Antibody variants against a DUF4376 domain-containing protein

The surface that this antibody Fv covered on its target, a DUF4376 domain-containing protein, was made of exposed strands, one face of a helix and nearby loops, including the tail of the chain. It mixed hydrophobic side chains with charged ones and with accessible backbone.

The target sequence: MWLDKSTRVGLFNSISIEKQIGKSDTVLWYDAIKYIIPIPDALAMLNALELYALNCYNVTQSHIAAVRLLQTIEEIENYDYKSGYPVKLSFLG

The starting heavy and light chains: VH: EVQLVQSGAEVKKPGASVKVSCKASGYTDTPHYDHWVRQAPGQGLEWIGYILFLIGHATYARKFQGRVTMTADTSTSTVYMELSSLRSEDTAVYYCARTPAFVGSDDEYWGQGTLVTVSS VL: DVQVTQSPSSLSASVGDRVTITCRSSQSILDSAGDDTLSWYLHKPGKAPQLLIYEASNRASGVPDRFSGSGSGTDFTLTISSLQPEDFATYYCQQSYLYRWTFGQGTKVEIK

Computed backbone of the complex, before any changes:
């Protein structure tokens, strides 16, 4: 489930409100498919997505910082900007 | 299309732990839950808990809280159930079962079962 | 947790008989989609449980139409309209509200 940040924040907020008013499950829609998910599971999924995104952000910033220290075109062209990223979360296989 | 293959039978002494594996073959393209169920001799089916495979989030039946741990290894498509502080009444066939996270589906798959025997 | 109670615990029947098994949940198992989260399983020694009915009344793929489920709320029924030799087994109802499973104690259907 690859959702943008505003959608993830909105869903987390909405599901947290559902929890506050006493609901035990939530309805999520993805690609026109309806999912009935226990609220603790839905919040755990959203938390995992946020931690994944934070890790990717930190790795990207580390690469940016490292590239800014390079002195030659050869060093820049040989830089491995794909390293260090967490394993992709794949809900669809 | 999906097959769940479980690890082989185990014999354990009281007080030990057992870790049963459940490896999925085939293709799963939707979020899913992996459940564990057991049947002791002469008894009915008993739910142990589930793990939400992708994120490793587990929920356990109250009876097993504190003695069971479920984990997932996404790189090998394998889930594990570990039961600790074994007693003779934990002798049972243990099954894994996979269900999708969406409504209105009968896409449910079961492993072949793993006999765990706890004896002195 | 939600409890489910099956009746009877065993029965004897002949090939061709109509068999009815009941299941009662301790509370409503209706999810927010409006579906009763009640399933029926067949279990034979040495084999994994086989799903027969899901959402109270839907037959699983490949299940013969002699198997039917009915009921709503807290009272549910599995009916086998004409018992076949392969149907002698133990049957379980199972609730799955919030994906927490509870099985009934089982109903053993034996040959008379």
């Amino acid at each position: 489930m690859w959702l943008d940040k505003s959608t993830r924040v909105g869903l987390f907020n909405s599901i947290s409100i559902e929890k506050q008013i006493g609901k035990s499950d939530t309805v999520l829609w993805y690609d026109a498919i309806k999912y009935i998910i226990p609220i603790p599971d839905a919040l755990a999924m959203l938390n995992a997505l946020e931690l994944y995104a934070l890790n990717c952000y930190n790795v990207t910033q580390s690469h940016i910082a490292a590239v800014r220290l390079l002195q030659t075109i050869e060093e820049i062209e040989n830089y491995d900007y794909k390293s260090g990223y967490p394993v992709k979360l794949s809900f669809l296989g | 299309e999906v097959q769940l293959v479980q690890s082989g039978a185990e014999v354990k002494k009281p007080g030990a732990s057992v870790k049963v594996s459940c490896k999925a073959s085939g293709y799963t393209d939707t979020p899913h839950y992996d459940h564990w169920v057991r049947q002791a001799p002469g008894q009915g089916l008993e739910w142990i808990g589930y793990i939400l495979f992708l994120i490793g989030h587990a929920t356990y039946a109250r009876k097993f809280q504190g003695r069971v741990t479920m984990t997932a290894d996404t790189s090998t498509s394998t889930v594990y159930m570990e039961l600790s502080s074994l007693r003779s009444e934990d002798t049972a066939v243990y099954y894994c079962a996979r269900t999708p996270a969406f409504v209105g589906s009968d896409d449910e798959y079961w492993g072949q079962g793993t006999l765990v025997t706890v004896s002195s | 947790d939600v409890q489910v109670t099956q009746s009877p615990s065993s029965l004897s029947a002949s090939v061709g008989d109509r068999v009815t098994i009941t299941c009662r949940s301790s509370q409503s198992i209706l999810d927010s989609a409006g579906d009763d989260t009640l399933s029926w399983y067949l279990h034979k020694p040495g084999k994994a449980p086989q799903l027969l009915i899901y959402e109270a009344s839907n037959r699983a793929s490949g299940v013969p139409d002699r198997f039917s489920g009915s009921g709503s709320g807290t009272d549910f029924t599995l009916t086998i309209s004409s018992l076949q030799p392969e149907d002698f087994a133990t049957y379980y109802c199972q609730q799955s509200y919030l994906y927490r499973w509870t099985f009934g104690q089982g109903t053993k259907v034996e040959i008379k």

All structures and outcomes here were computed from a structural model, so they are plausible predictions that no measurement has checked. Binder residues are labelled heavy or light, and numbering is sequential along each chain.

At the start, heavy Y33, Y50 and H57 formed hydrogen bonds with target D41 on the helix, while heavy L52 and I55 lay against target M45. Heavy CDR3 and the light chain covered the strands. Each mutant was built on the best design so far and compared with it, and its changes were carried forward only if it did better.

Changing T to I at heavy position 99 left predicted binding about unchanged. Neither side chain at this CDR3 position kept up a contact with the target, so trading a hydroxyl for more hydrocarbon probably mattered little to the interface.

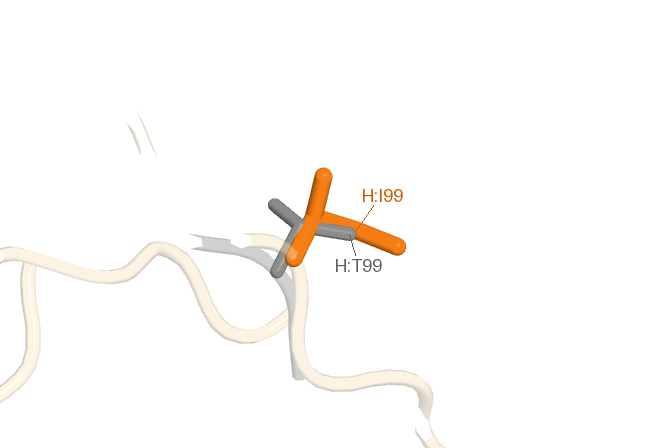
T to I at heavy position 99, with the old side chain gray and the new one orange; target residues, blue in the close-ups, are too distant to appear here. In every panel, a dashed line is a polar contact in that particular model; only those that persist from model to model count as bonds in the text.

A mutant combining L to T at heavy position 52 with D to K at light position 31 had a negative predicted effect. Heavy L52 had rested against target M45, and light D31 had only grazed target D25 and I36. The mutant could not be placed reliably on the target, so its contacts were unknown. A smaller, more polar threonine may have covered the methionine poorly, but the two changes could not be judged separately.

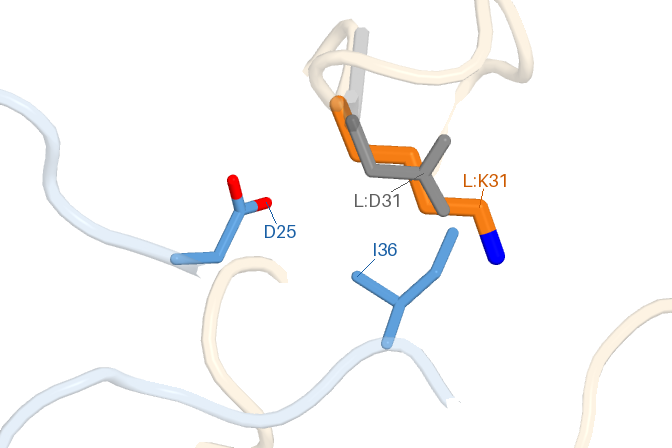
D to K at light position 31, with target D25 and I36.

With P changed to R at heavy position 31, predicted affinity stayed about the same. The CDR1 proline had sat against target Y35 and F91. Arginine formed a hydrogen bond with target Y35 and lay along F91 and L92, while heavy T30 gained hydrogen bonds to the backbone of target S90 and F91. The cost of drawing a charged group partly out of water may have offset these additions.

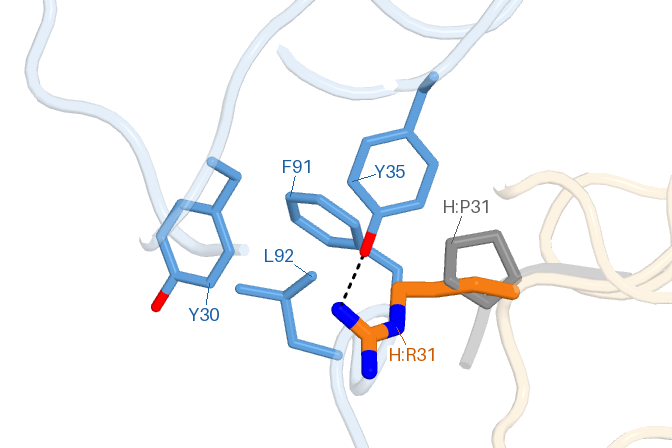
P to R at heavy position 31, with target Y30, Y35, F91 and L92.

Changing P to M at heavy position 31 increased predicted affinity. Methionine kept the contact with target Y35 and reached M45 in place of F91, and light Y99 also settled against target I36. A flexible, nonpolar side chain plausibly suited the hydrophobic space between strand and helix. This mutant became the best design so far.

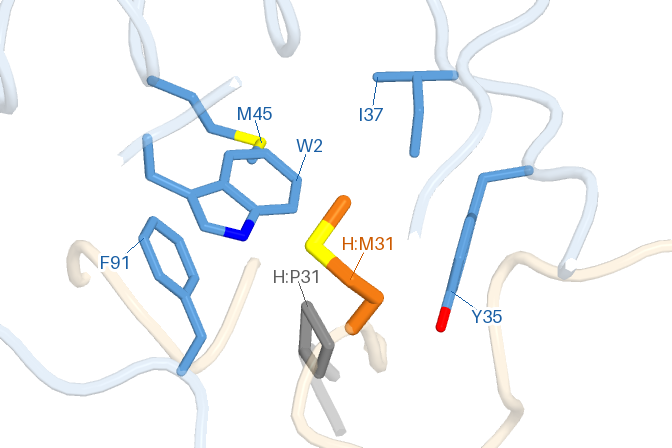
P to M at heavy position 31, with target W2, Y35, I37, M45 and F91.

The calculation was largely indifferent to a change of T to D at heavy position 30. Threonine had only brushed target F91, L92 and G93, and aspartate made no lasting contact. There was apparently little to lose at this edge of the site.

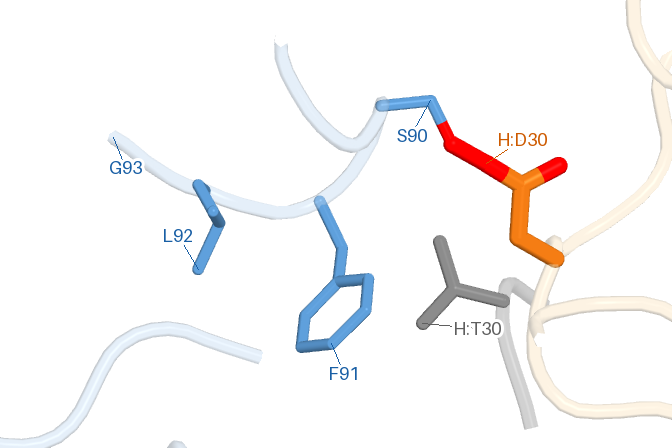
T to D at heavy position 30, with target S90, F91, L92 and G93.

For T to I at heavy position 30, the predicted effect was about neutral. Isoleucine turned a glancing approach into a real contact with target F91. Since neither an acid nor a hydrophobic residue shifted the outcome, the position seemed tolerant, and threonine stayed.

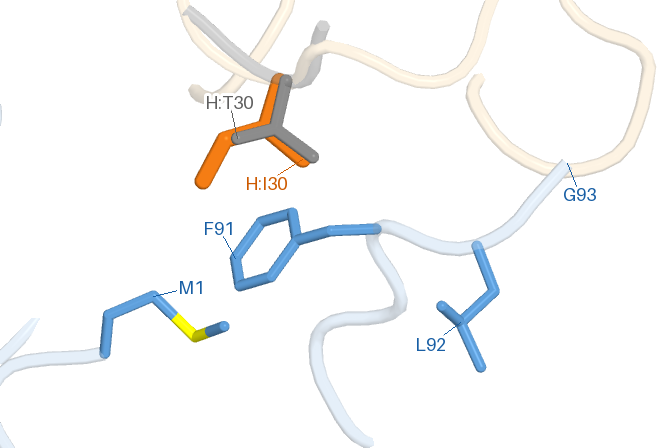
T to I at heavy position 30, with target M1, F91, L92 and G93.

Pairing L to R at heavy position 54 with L to Y at light position 98 greatly reduced predicted binding. The heavy leucine had touched target F91, and the light leucine had fitted against target S24 and D25. The model found no dependable arrangement for the mutant complex. A charge at a hydrophobic contact or a bulky ring in a close fit could each have been responsible, and neither was tested alone.

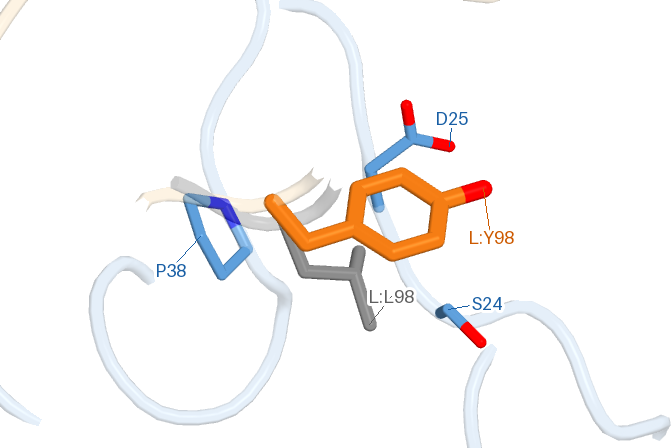
L to Y at light position 98, with target S24, D25 and P38.

Changing M to I at heavy position 31 together with D to N at light position 31 improved predicted binding. Isoleucine kept methionine's contacts with target Y35 and M45, added F91, and made a hydrogen bond to Y35 through its backbone. Heavy T30, F53 and L54 gained contacts with target Y35, G93 and S90 respectively, although heavy V103 let go of target K34 and I36.

Light N31, like the aspartate before it, only skimmed target D25 and I36. The gain may have come from a snugger hydrophobic fit, from removing a negative charge near target D25, or from both. The pair was carried forward in the best design so far.

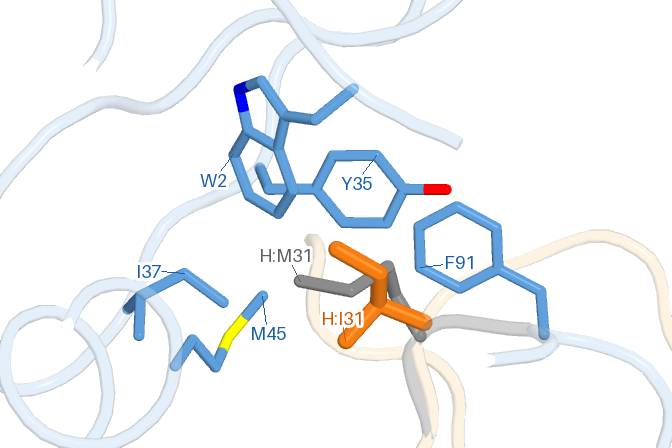
M to I at heavy position 31, with target W2, Y35, I37, M45 and F91.

A change of H to K at heavy position 57 was favored by the calculation. The CDR2 histidine had formed a hydrogen bond with target D41, whereas lysine made a salt bridge with it and still touched target A44. Histidine is mostly uncharged at neutral pH, so lysine probably complemented the acid better. Light N31 gained a contact with target I36, while heavy Y50 sat less closely against target D41 and heavy I55 left target A48. The lysine joined the best design so far.

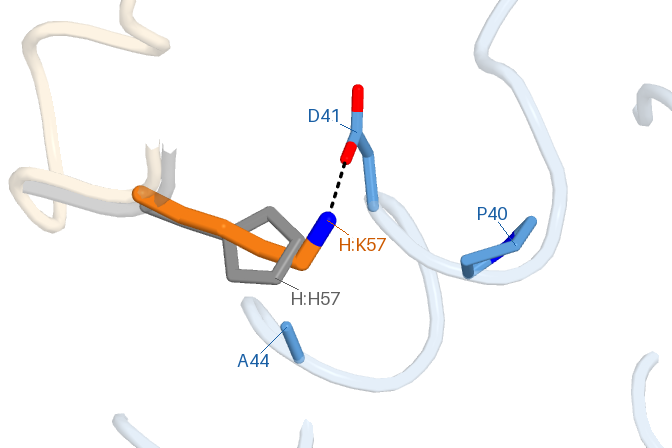
H to K at heavy position 57, with target P40, D41 and A44.

The mutant with T to F at heavy position 28 and A to E at light position 33 showed essentially unchanged predicted binding. Phenylalanine, like threonine, hardly reached the target's tail. Glutamate kept alanine's contact with target I36, extended to V27 and formed a salt bridge with K34. Exposed salt bridges often yield little because water competes for both charges, though the changes might also have cancelled. Neither was kept.

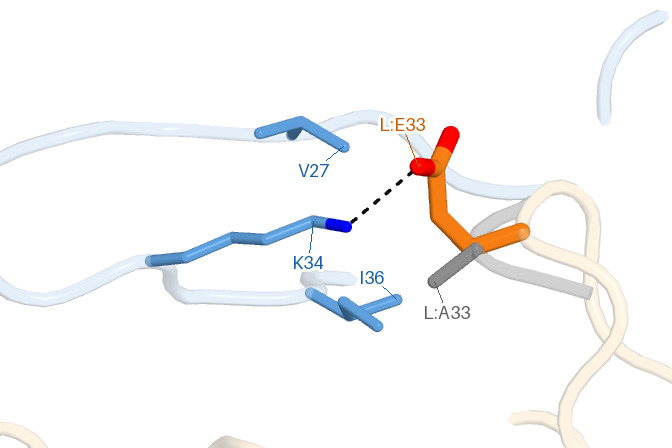
A to E at light position 33, with target V27, K34 and I36.

Changing A to P at heavy position 58 was expected neither to help nor to hurt. Neither residue engaged the target in a sustained way, and the backbone apparently tolerated the more rigid proline.

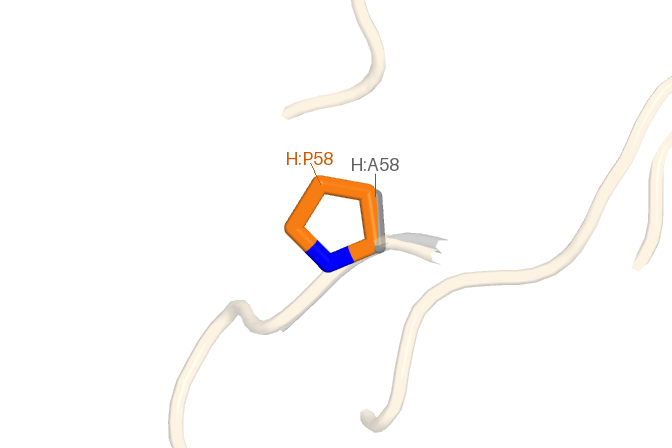
A to P at heavy position 58, with no target residue near enough to be drawn.

After a change of Y to I at heavy position 27, predicted affinity held about level. Tyrosine had leaned on target L92, while isoleucine only grazed L92 and G93. This peripheral contact therefore seemed to contribute little.

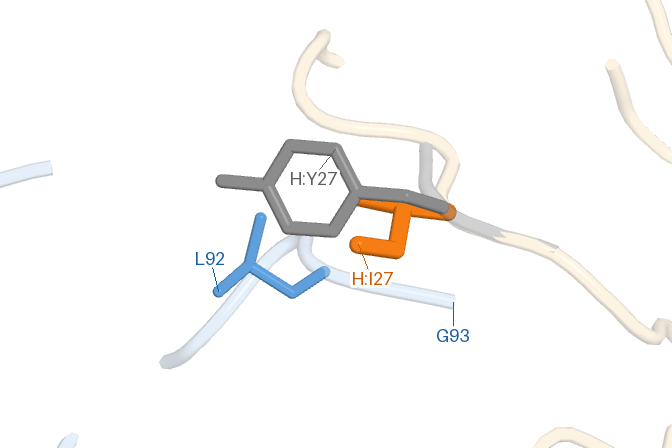
Y to I at heavy position 27, with target L92 and G93.

Combining L to Y at heavy position 52 with S to Y at light position 32 sharply decreased predicted affinity. Heavy Y52 touched target D41 and M45, as the leucine had. Light Y32 kept a backbone hydrogen bond to target D25 and reached K23 and V27, but the bonds from serine's side chain to D25 were gone. Light L98 also lost target P38. Losing the serine's short-range polar fit was a plausible cause, although crowding by the heavy-chain ring could not be excluded.

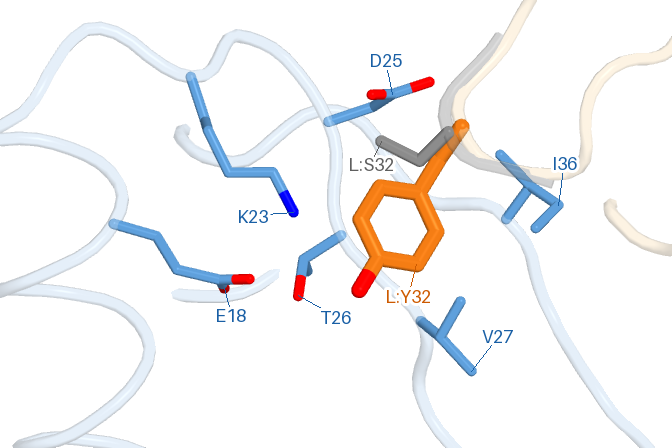
S to Y at light position 32, with target E18, K23, D25, T26, V27 and I36.

A change of Y to W at heavy position 50 was expected to hurt. Tyrosine had given a hydrogen bond to target D41, and tryptophan merely lay against that residue. Heavy T28 and R98 gained contacts with the target's tail, but these apparently did not repay the loss of a hydroxyl well placed beside the acid.

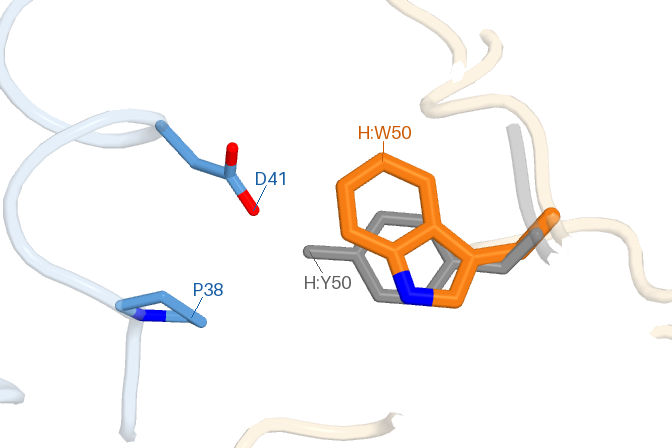
Y to W at heavy position 50, with target P38 and D41.

Changing Y to R at heavy position 33 was strongly disfavored by the calculation. Tyrosine had both pressed against target D41 and formed a hydrogen bond with it, and arginine replaced these with a salt bridge. Meanwhile heavy T30 lost its contact with target Y35, and the backbone hydrogen bonds from heavy I31 to target Y35 and from heavy A101 to target I36 disappeared. The ring may have helped seat the heavy loops against the strand in a way that a flexible, charged side chain could not.

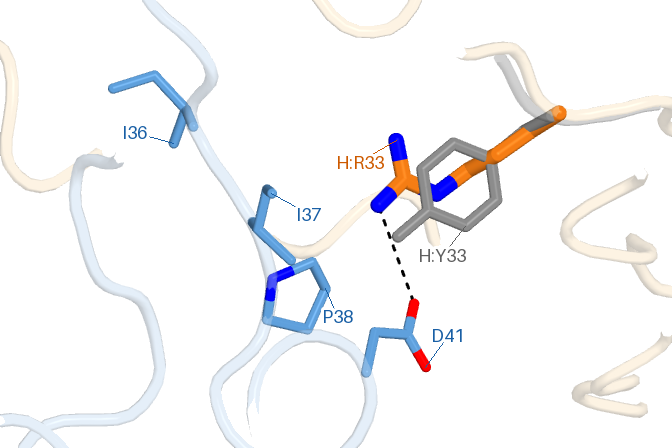
Y to R at heavy position 33, with target I36, I37, P38 and D41.

With I changed to Y at heavy position 31, predicted binding was reduced. Tyrosine still touched target Y35 and M45 and reached I37, but it gave up F91 and the backbone hydrogen bond to Y35. Heavy V103 regained target K34, while heavy T30 lost target Y35 and light L98 lost target P38. The ring was probably too bulky to sit as isoleucine had.

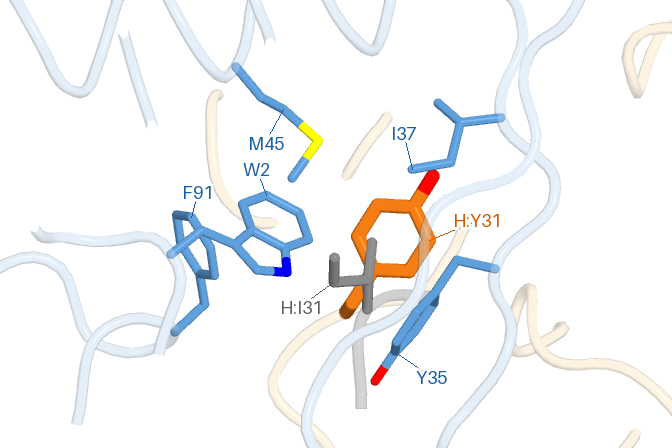
I to Y at heavy position 31, with target W2, Y35, I37, M45 and F91.

The best design overall differed from the start by P to I at heavy position 31, H to K at heavy position 57 and D to N at light position 31. Its predicted binding was greatly improved over the start, and its interface was modelled with moderate confidence.

Its sequences: VH: EVQLVQSGAEVKKPGASVKVSCKASGYTDTIHYDHWVRQAPGQGLEWIGYILFLIGKATYARKFQGRVTMTADTSTSTVYMELSSLRSEDTAVYYCARTPAFVGSDDEYWGQGTLVTVSS VL: DVQVTQSPSSLSASVGDRVTITCRSSQSILNSAGDDTLSWYLHKPGKAPQLLIYEASNRASGVPDRFSGSGSGTDFTLTISSLQPEDFATYYCQQSYLYRWTFGQGTKVEIK

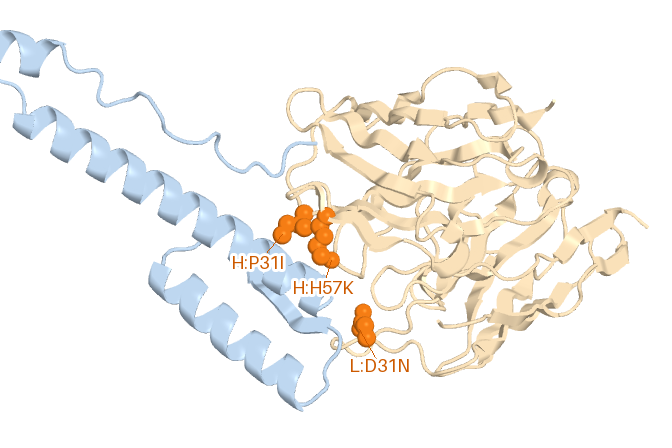
The whole final complex, with the target pale blue, the binder pale orange and the side chains that differ from the start as orange spheres.

On this target, the predictions favored a medium-sized nonpolar side chain at heavy position 31, facing target Y35, M45 and F91. Around target D41 they favored tyrosines at heavy positions 33 and 50 and lysine at heavy position 57, so the value of a positive charge depended on where it sat. With less certainty, because the evidence came from paired changes, they favored leucines at heavy positions 52 and 54 and light position 98, a small hydrogen-bonding serine at light position 32 beside target D25, and a neutral asparagine at light position 31.

The calculation disfavored tyrosine at heavy position 31, arginine at heavy position 33 and tryptophan at heavy position 50. Extra contacts at the rim, from heavy position 30 or light position 33, brought no clear predicted benefit. What the predictions favored was a close hydrophobic fit between strand and helix, with well-placed polar partners for the target's aspartates.